# Changes to a minibinder against an AraC-type domain

A tryptophan on one of the target's strands sat at the centre of the modelled site, with other aromatic residues around it and a histidine-containing loop nearby. The target was an AraC-type arabinose-binding/dimerisation domain-containing protein from Dikarya, possibly a single domain of it, and the binder was a helical protein of 91 residues. All structures and outcomes were computed, and none rested on a binding experiment.

Target sequence: MSSKDAEKQVRSWGFSHVFTWTDSPNYHYNPHRHDGMTTHLILSGELTVSYPEDDPDRKETLGPGARFDVPAGKVHEVWVGKEGCTYVIGE

Starting binder: GQNLTGAERRQYRRMMREVRRIRRFIRELERAPRVSVRKAERLLRMYYALMREFGLILSEEIEQELSRRMSALFARMSEEDRDELPELLII

Co-folded model of the target and the binder:
Amino acid sequence: MSSKDAEKQVRSWGFSHVFTWTDSPNYHYNPHRHDGMTTHLILSGELTVSYPEDDPDRKETLGPGARFDVPAGKVHEVWVGKEGCTYVIGE
Amino acid sequence: GQNLTGAERRQYRRMMREVRRIRRFIRELERAPRVSVRKAERLLRMYYALMREFGLILSEEIEQELSRRMSALFARMSEEDRDELPELLII
């Protein structure tokens, strides 16, 4: 799936600010939160996600085709895989 | 394929002017010994404006180039600096 097709799909889910992003290998997002809900559709590479408020020891690794959403205000932590990750984000 | 109309050529030129401005700013930050939080924020805001106005016609190759280079710049910042500015936390 091209990034343009994936962006169109994410817009169809109701998100108004949609773009494709490529993160560097092993990029790390410390625990944080956003004011609004966000969605992420993975196109290549992997992300590992943790929700410390729920269970700080539980981590989920997601690859191409996976969608994950972060509710507004929910604390999350993310590790980008060793090959980087390209994903479409919707806000 | 179809040839571009005069209006489409003007739109393409406006888009590429913004791409070149972003590329120039990326180069400035790539050469700097440190990436300042304020400059990183300004760069990301320029990218968001580009995607908001031109995201439907911007090529995959340029979009991936810009996001990859920006992510590499942000990876050079300390995690403390990145956390200081929620807009730099893409996920």
């Amino acid at each position: 799936m091209s990034s343009k097709d994936a962006e169109k799909q994410v817009r169809s889910w109701g998100f108004s600010h949609v773009f494709t992003w490529t993160d560097s290998p092993n990029y790390h997002y410390n625990p944080h939160r956003h004011d609004g809900m966000t969605t992420h559709l993975i196109l290549s590479g992997e992300l590992t996600v943790s929700y410390p408020e729920d269970d700080p020891d539980r981590k989920e690794t997601l690859g191409p085709g996976a969608r994950f959403d972060v509710p507004a205000g929910k604390v999350h932590e993310v590790w980008v895989g060793k090959e980087g990750c390209t994903y479409v984000i919707g806000e | 394929g179809q040839n571009l109309t005069g209006a489409e050529r003007r739109q393409y030129r406006r888009m590429m002017r913004e791409v070149r401005r972003i590329r120039r700013f990326i180069r400035e930050l790539e050469r700097a010994p440190r990436v300042s939080v304020r400059k990183a924020e300004r760069l990301l805001r320029m990218y968001y404006a580009l995607m908001r106005e031109f995201g439907l016609i911007l090529s995959e190759e340029i979009e991936q180039e810009l996001s990859r280079r920006m992510s590499a710049l942000f990876a050079r910042m300390s995690e403390e600096d990145r956390d200081e500015l929620p807009e730099l936390l893409i996920i």

A script chose the changes. Each variant was made from, and compared with, the best design so far, called the incumbent. Changes always refer to binder residues.

## The C-terminal tail and the end of helix 4

I91V, at the binder's last residue, gave a predicted gain. The isoleucine had lain among target Y29, H40, L47, F68, V78 and Y87, with its backbone hydrogen-bonded to target H32, H34 and H76. Valine kept all of these except L47. It is also branched and hydrophobic but one carbon smaller, so it may have fitted the pocket more easily while preserving the backbone bonds. This variant became the incumbent.

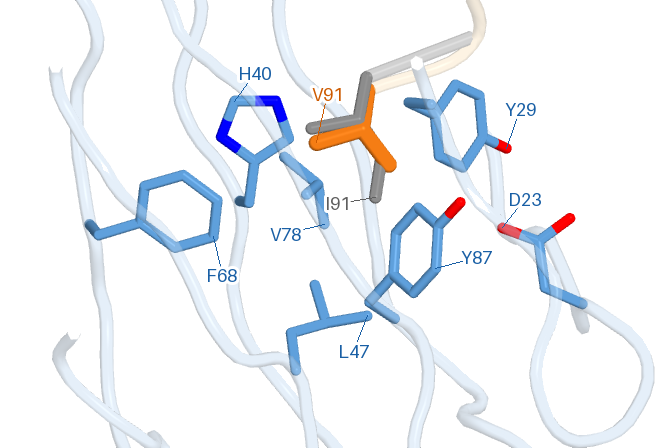
I91V among target Y29, H40, L47, F68, V78 and Y87, with the old side chain gray, the new one orange and target residues blue. Each close-up shows one of several predicted models, with close polar atoms joined by dashes; the discussion ignores those that don't recur across predictions.

P86A, in helix 4, left predicted affinity about level. Proline had no consistent partner, whereas alanine touched target H32. Helix 2 gained contacts with target H17 and F19, but binder E60 and S67 lost some of theirs, perhaps offsetting any benefit. The incumbent was retained.

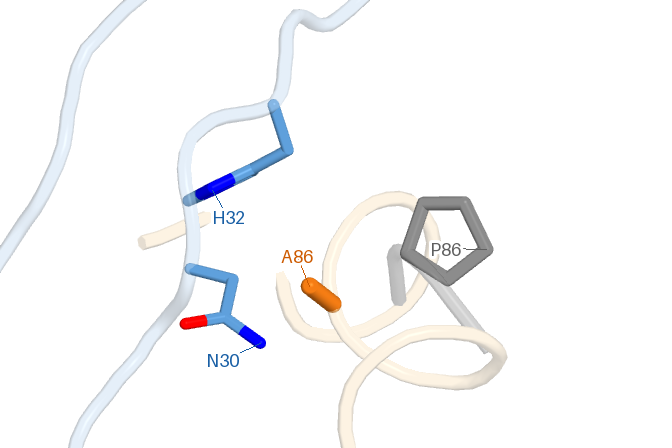
P86A beside target N30 and H32, with the old binder laid onto the new pose.

With I90P, in the tail, the modelled interaction got much weaker. Isoleucine had reached target F19, W21, Y29 and I89, of which proline kept only W21 and I89. Proline has a shorter reach and restricts the backbone, so in this background it probably covered the aromatic surface less well. The change was discarded.

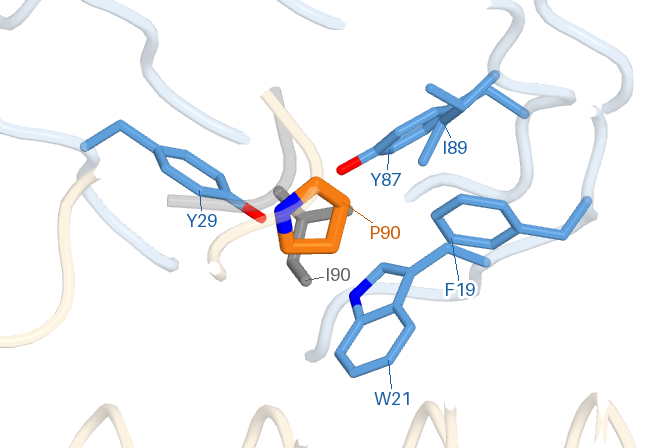
I90P with target F19, W21, Y29, Y87 and I89.

L89Y, at the end of helix 4, came out far behind in the prediction and was dropped. Leucine had rested against target H32. The variant could not be placed reliably on the target, so there were no new contacts to interpret, though the larger ring may have been hard to accommodate beside the histidine loop.

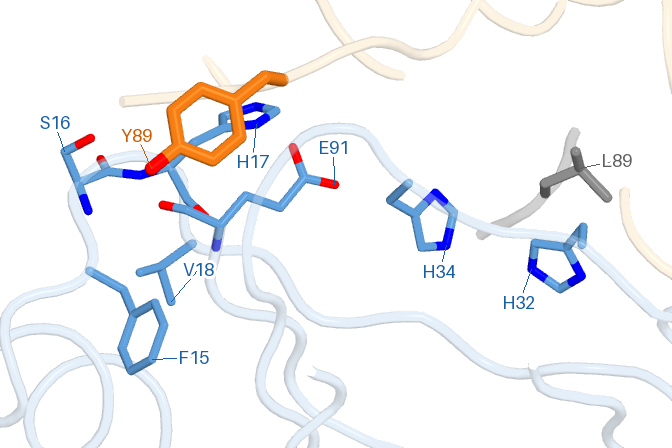
L89Y laid onto the earlier design's pose, near target H17, V18, H32, H34 and E91.

## Helix 3 and the strand carrying target W21

M70Q, in helix 3, brought a large predicted loss and was not kept. Methionine had lain against target W21, while glutamine found no lasting contact. The binder shifted, adding helix 2 contacts with target F19 and W21 while binder E60 lost contacts with target S2 and S3. A polar amide was plausibly a poorer partner for the indole ring than methionine, at least in this incumbent.

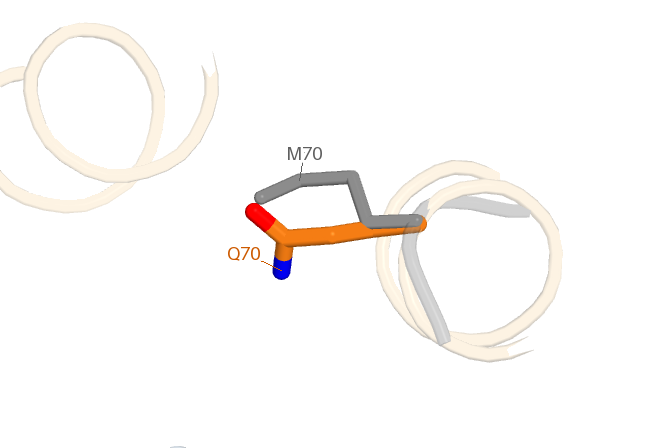
M70Q, with the old binder laid onto the new pose.

Predicted affinity fell with R68Q, also in helix 3. Arginine had touched target T22 and S24 and hydrogen-bonded to the backbone of target E83, and its own backbone had bonded to that of T22. Glutamine kept only the packing against T22. The shorter, neutral side chain apparently gave up more than new contacts elsewhere restored, and arginine stayed.

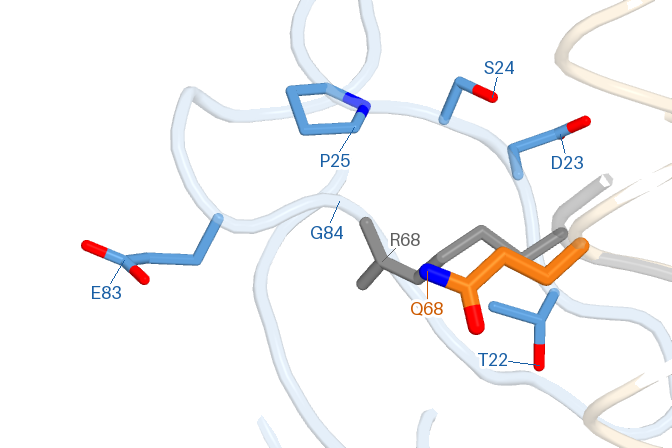
R68Q with target T22, D23, S24 and E83.

Y47F+S67M+E79H, spread over helices 2, 3 and 4, was much less likely to bind, by the model, and was rejected. In the incumbent, Y47 had met target W21, S67 had fitted against target W21 and T22 while bonding to the T22 backbone, and E79 had hydrogen-bonded to target N30. The variant had no dependable binding geometry. Crowding by methionine in the small serine's place was one possible cause, but the three changes were not separated.

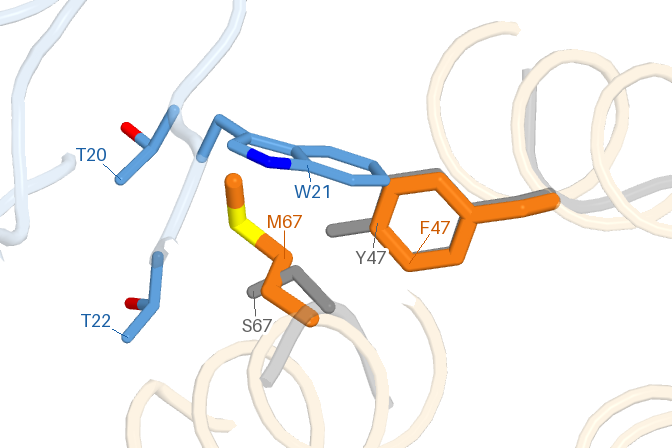
S67M and Y47F laid onto the earlier design's pose, beside target T20, W21 and T22.

F74Q, in helix 3, sharply lowered predicted affinity. Phenylalanine had bridged target W21 and Y27, but glutamine only grazed them, and binder S67 and R68 lost contacts with target T22. This suggested that the two target rings called for a broad nonpolar face. Phenylalanine was kept.

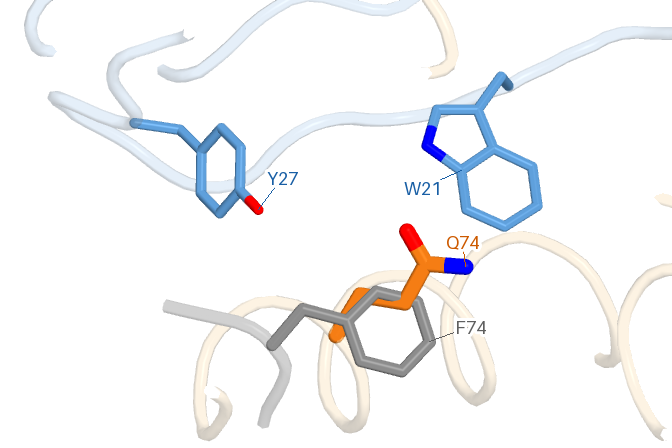
F74Q with target W21 and Y27.

S71H, a turn earlier in the same helix, produced a large predicted loss. Serine had hydrogen-bonded to target D23 and to both the side chain and backbone of target S24. Histidine kept the D23 bond and reached target Y27, but the S24 bonds disappeared, as did those from binder R68 to target T22 and E83. The ring was probably too bulky for this close polar fit, and the incumbent stood.

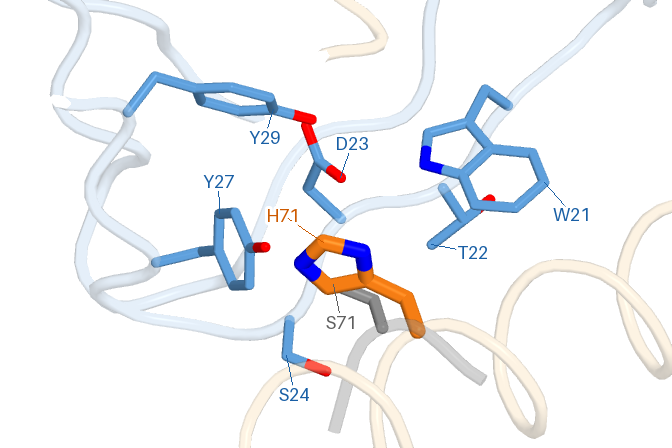
S71H with target W21, T22, D23, S24 and Y27.

## The aromatic face and its polar edges

Y47F+L58I+E79Q came out ahead in the prediction. In helix 2, phenylalanine kept the tyrosine's contact with target W21 and added target F19. In the following loop, isoleucine preserved the leucine's backbone bond to target K4. In helix 4, glutamine leaned on target N30, to which glutamate had hydrogen-bonded. Binder M51 and L56 also picked up target F19 and R11, respectively. Better nonpolar coverage of F19 may have helped, although no single change could be credited. All three entered the incumbent.

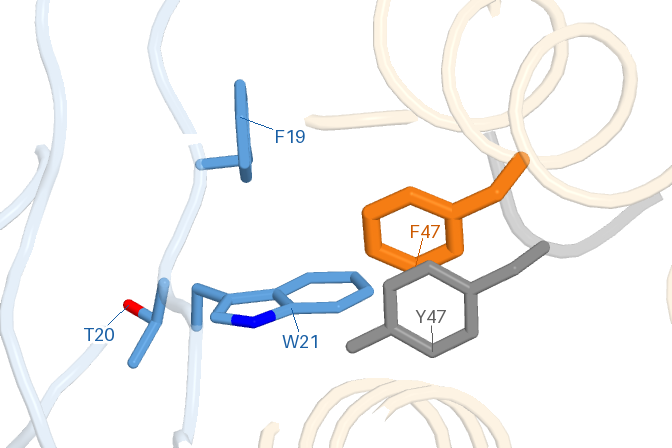
Y47F with target F19, T20 and W21.

M70Q+E80R+I90P fell far behind in the prediction and was set aside. Binder M70 and I90 had both touched target W21, with I90 also reaching target F19, Y29 and I89, whereas E80 in helix 4 had no regular partner. No trustworthy complex emerged. The result agreed with the earlier losses for M70Q and I90P alone and revealed little about E80R.

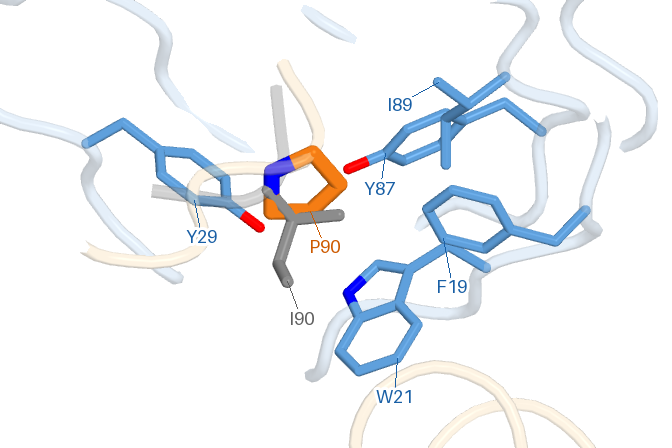
I90P shown with target F19, W21, Y29, Y87 and I89.

R82Q, in helix 4, made no clear difference to predicted affinity. Glutamine lay against target Y27 as arginine had, suggesting that a positive charge was unnecessary there. Elsewhere, gains such as a salt bridge from binder R52 to target E91 came with losses such as the contact of binder L44 with target W21. The change was not carried forward.

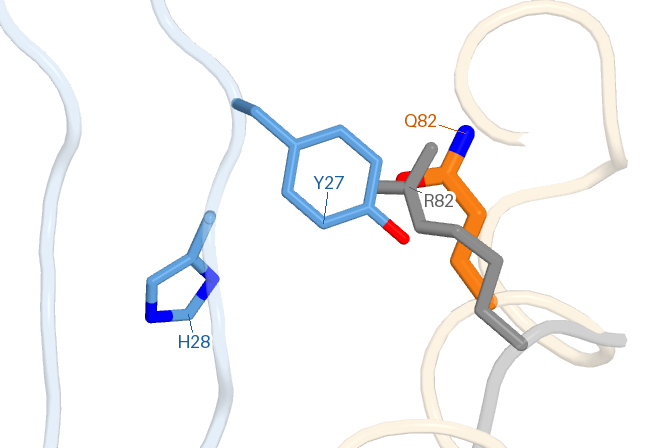
R82Q beside target Y27 and H28.

The modelled interaction became far weaker with E63Y, early in helix 3. Glutamate had formed a salt bridge with target K4 and a hydrogen bond to the backbone of target T20, despite the like charge of target E7 nearby. Tyrosine merely touched T20, and binder F47 and M51 lost target F19. The carboxylate's interactions seemed to outweigh any repulsion from E7, and glutamate remained.

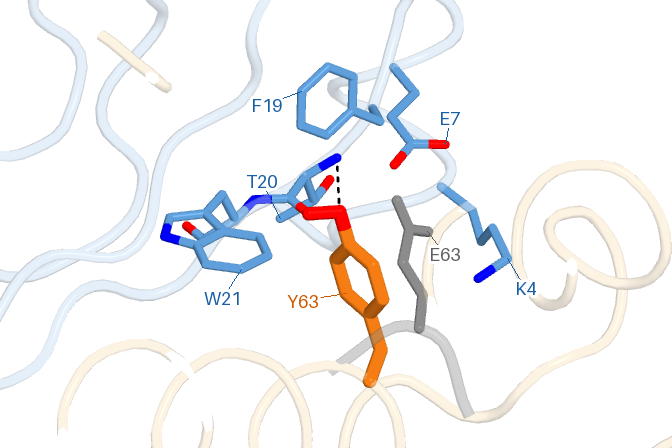
E63Y with target K4, E7, F19, T20 and W21.

F74W finished about even with the incumbent in the prediction and was not adopted. Tryptophan spanned target W21 and Y27 as phenylalanine had, although binder S71 lost its hydrogen bonds to target S24. Taken with F74Q, this implied that an aromatic face suited the position but that enlarging it brought no net benefit.

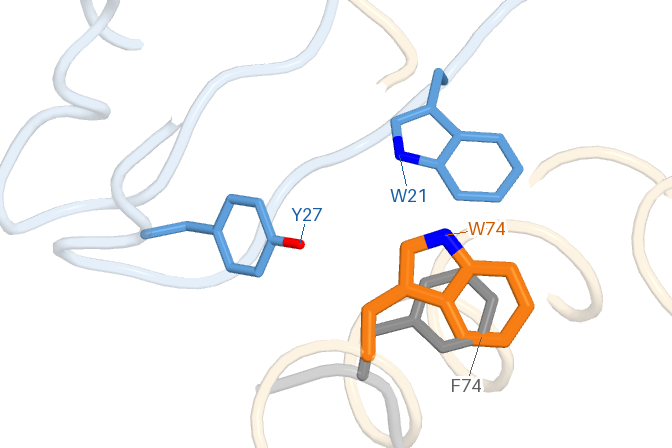
F74W with target W21 and Y27.

## Helix 4 and the target's Y27–H34 segment

P86A, now made in the incumbent carrying Y47F+L58I+E79Q, raised predicted affinity and was kept. Alanine again met target H32, where proline had made no stable contact. This time the backbone of binder E87 also bonded to target H34, while binder I90 gained target T38 and left target W21 and Y29. Removing proline may have let the end of helix 4 settle against the histidine loop. Since the same change had earlier been neutral, its value appeared to depend on the surrounding sequence.

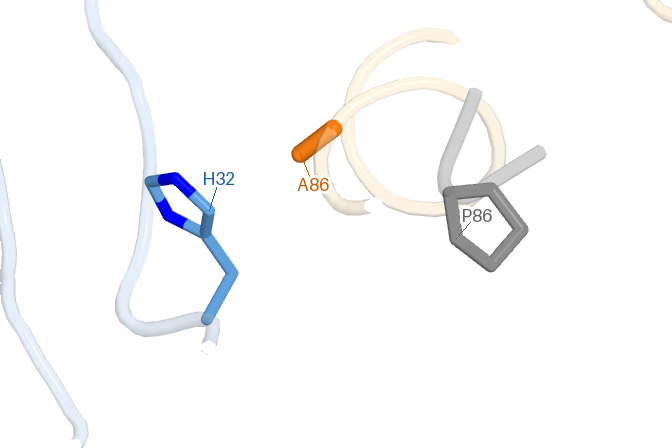
P86A beside target H32.

M70Q+E87D+I90P left the modelled interaction essentially as strong as before and did not displace the incumbent. Glutamine here maintained the methionine's contact with target W21, and aspartate in helix 4 kept the glutamate's backbone bond to target H34. Proline retained target F19 and I89, exchanging target T38 and E91 for W21. Two previously costly changes were thus tolerated. Binder A86, D87 or both may have steadied the complex, but the contacts did not establish why.

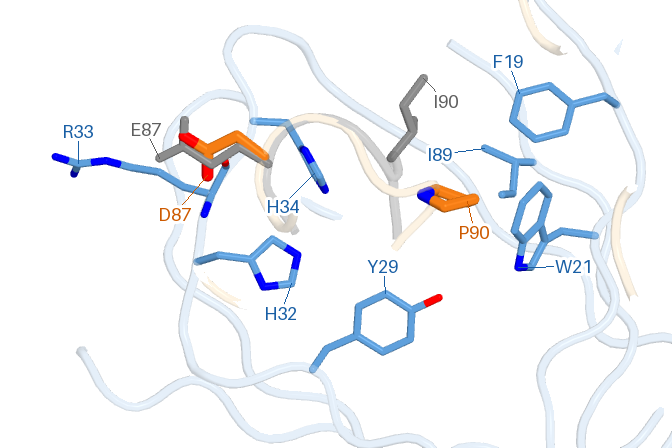
I90P and E87D with target F19, W21, Y29, H32, H34 and I89.

R82L made the design far less likely to bind, by the model, and was discarded. Leucine still touched target Y27, as arginine had, but binder F74 lost that ring and binder Q79 lost its bond to the backbone of target H28. Because glutamine had been tolerated, loss of charge alone was an unlikely cause. A branched, wholly nonpolar side chain may instead have disturbed its neighbours.

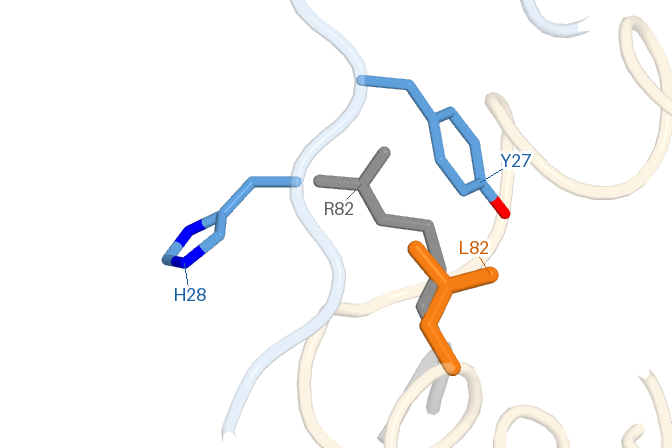
R82L beside target Y27 and H28.

## The whole interface

The best design carried Y47F+L58I+E79Q+P86A+I91V and came out far ahead of the starting binder in the prediction.

Final binder: GQNLTGAERRQYRRMMREVRRIRRFIRELERAPRVSVRKAERLLRMFYALMREFGLIISEEIEQELSRRMSALFARMSQEDRDELAELLIV

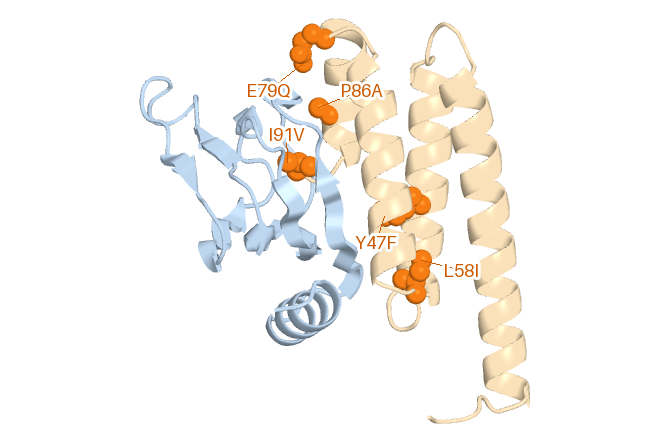
The final complex, with the target pale blue, the binder pale orange and side chains that differ from the start as orange spheres.

The predictions favored a binder that surrounded target W21, F19 and Y27 with nonpolar side chains. Binder F47, M70, F74 and I90 contributed to that surface, with either phenylalanine or tryptophan acceptable at 74. At the C terminus, they favored valine over isoleucine in the pocket by target Y29, V78 and Y87, with its backbone bonded to the target's histidines. Alanine at binder position 86, against target H32, helped in the later background.

Around this core, the predictions favored closely fitted polar groups on the binder: glutamate at 63 for target K4 and T20, arginine at 68 beside target T22, a small serine at 71 for target D23 and S24, and a flexible, polar-tipped side chain at 82 against target Y27. They disfavored glutamine at binder positions 68 and 74, leucine at 82, and the bulky rings tried at 63, 71 and 89. Glutamine at 70 and proline at 90 were also best avoided, having been tolerated in only one combination, and without a predicted gain.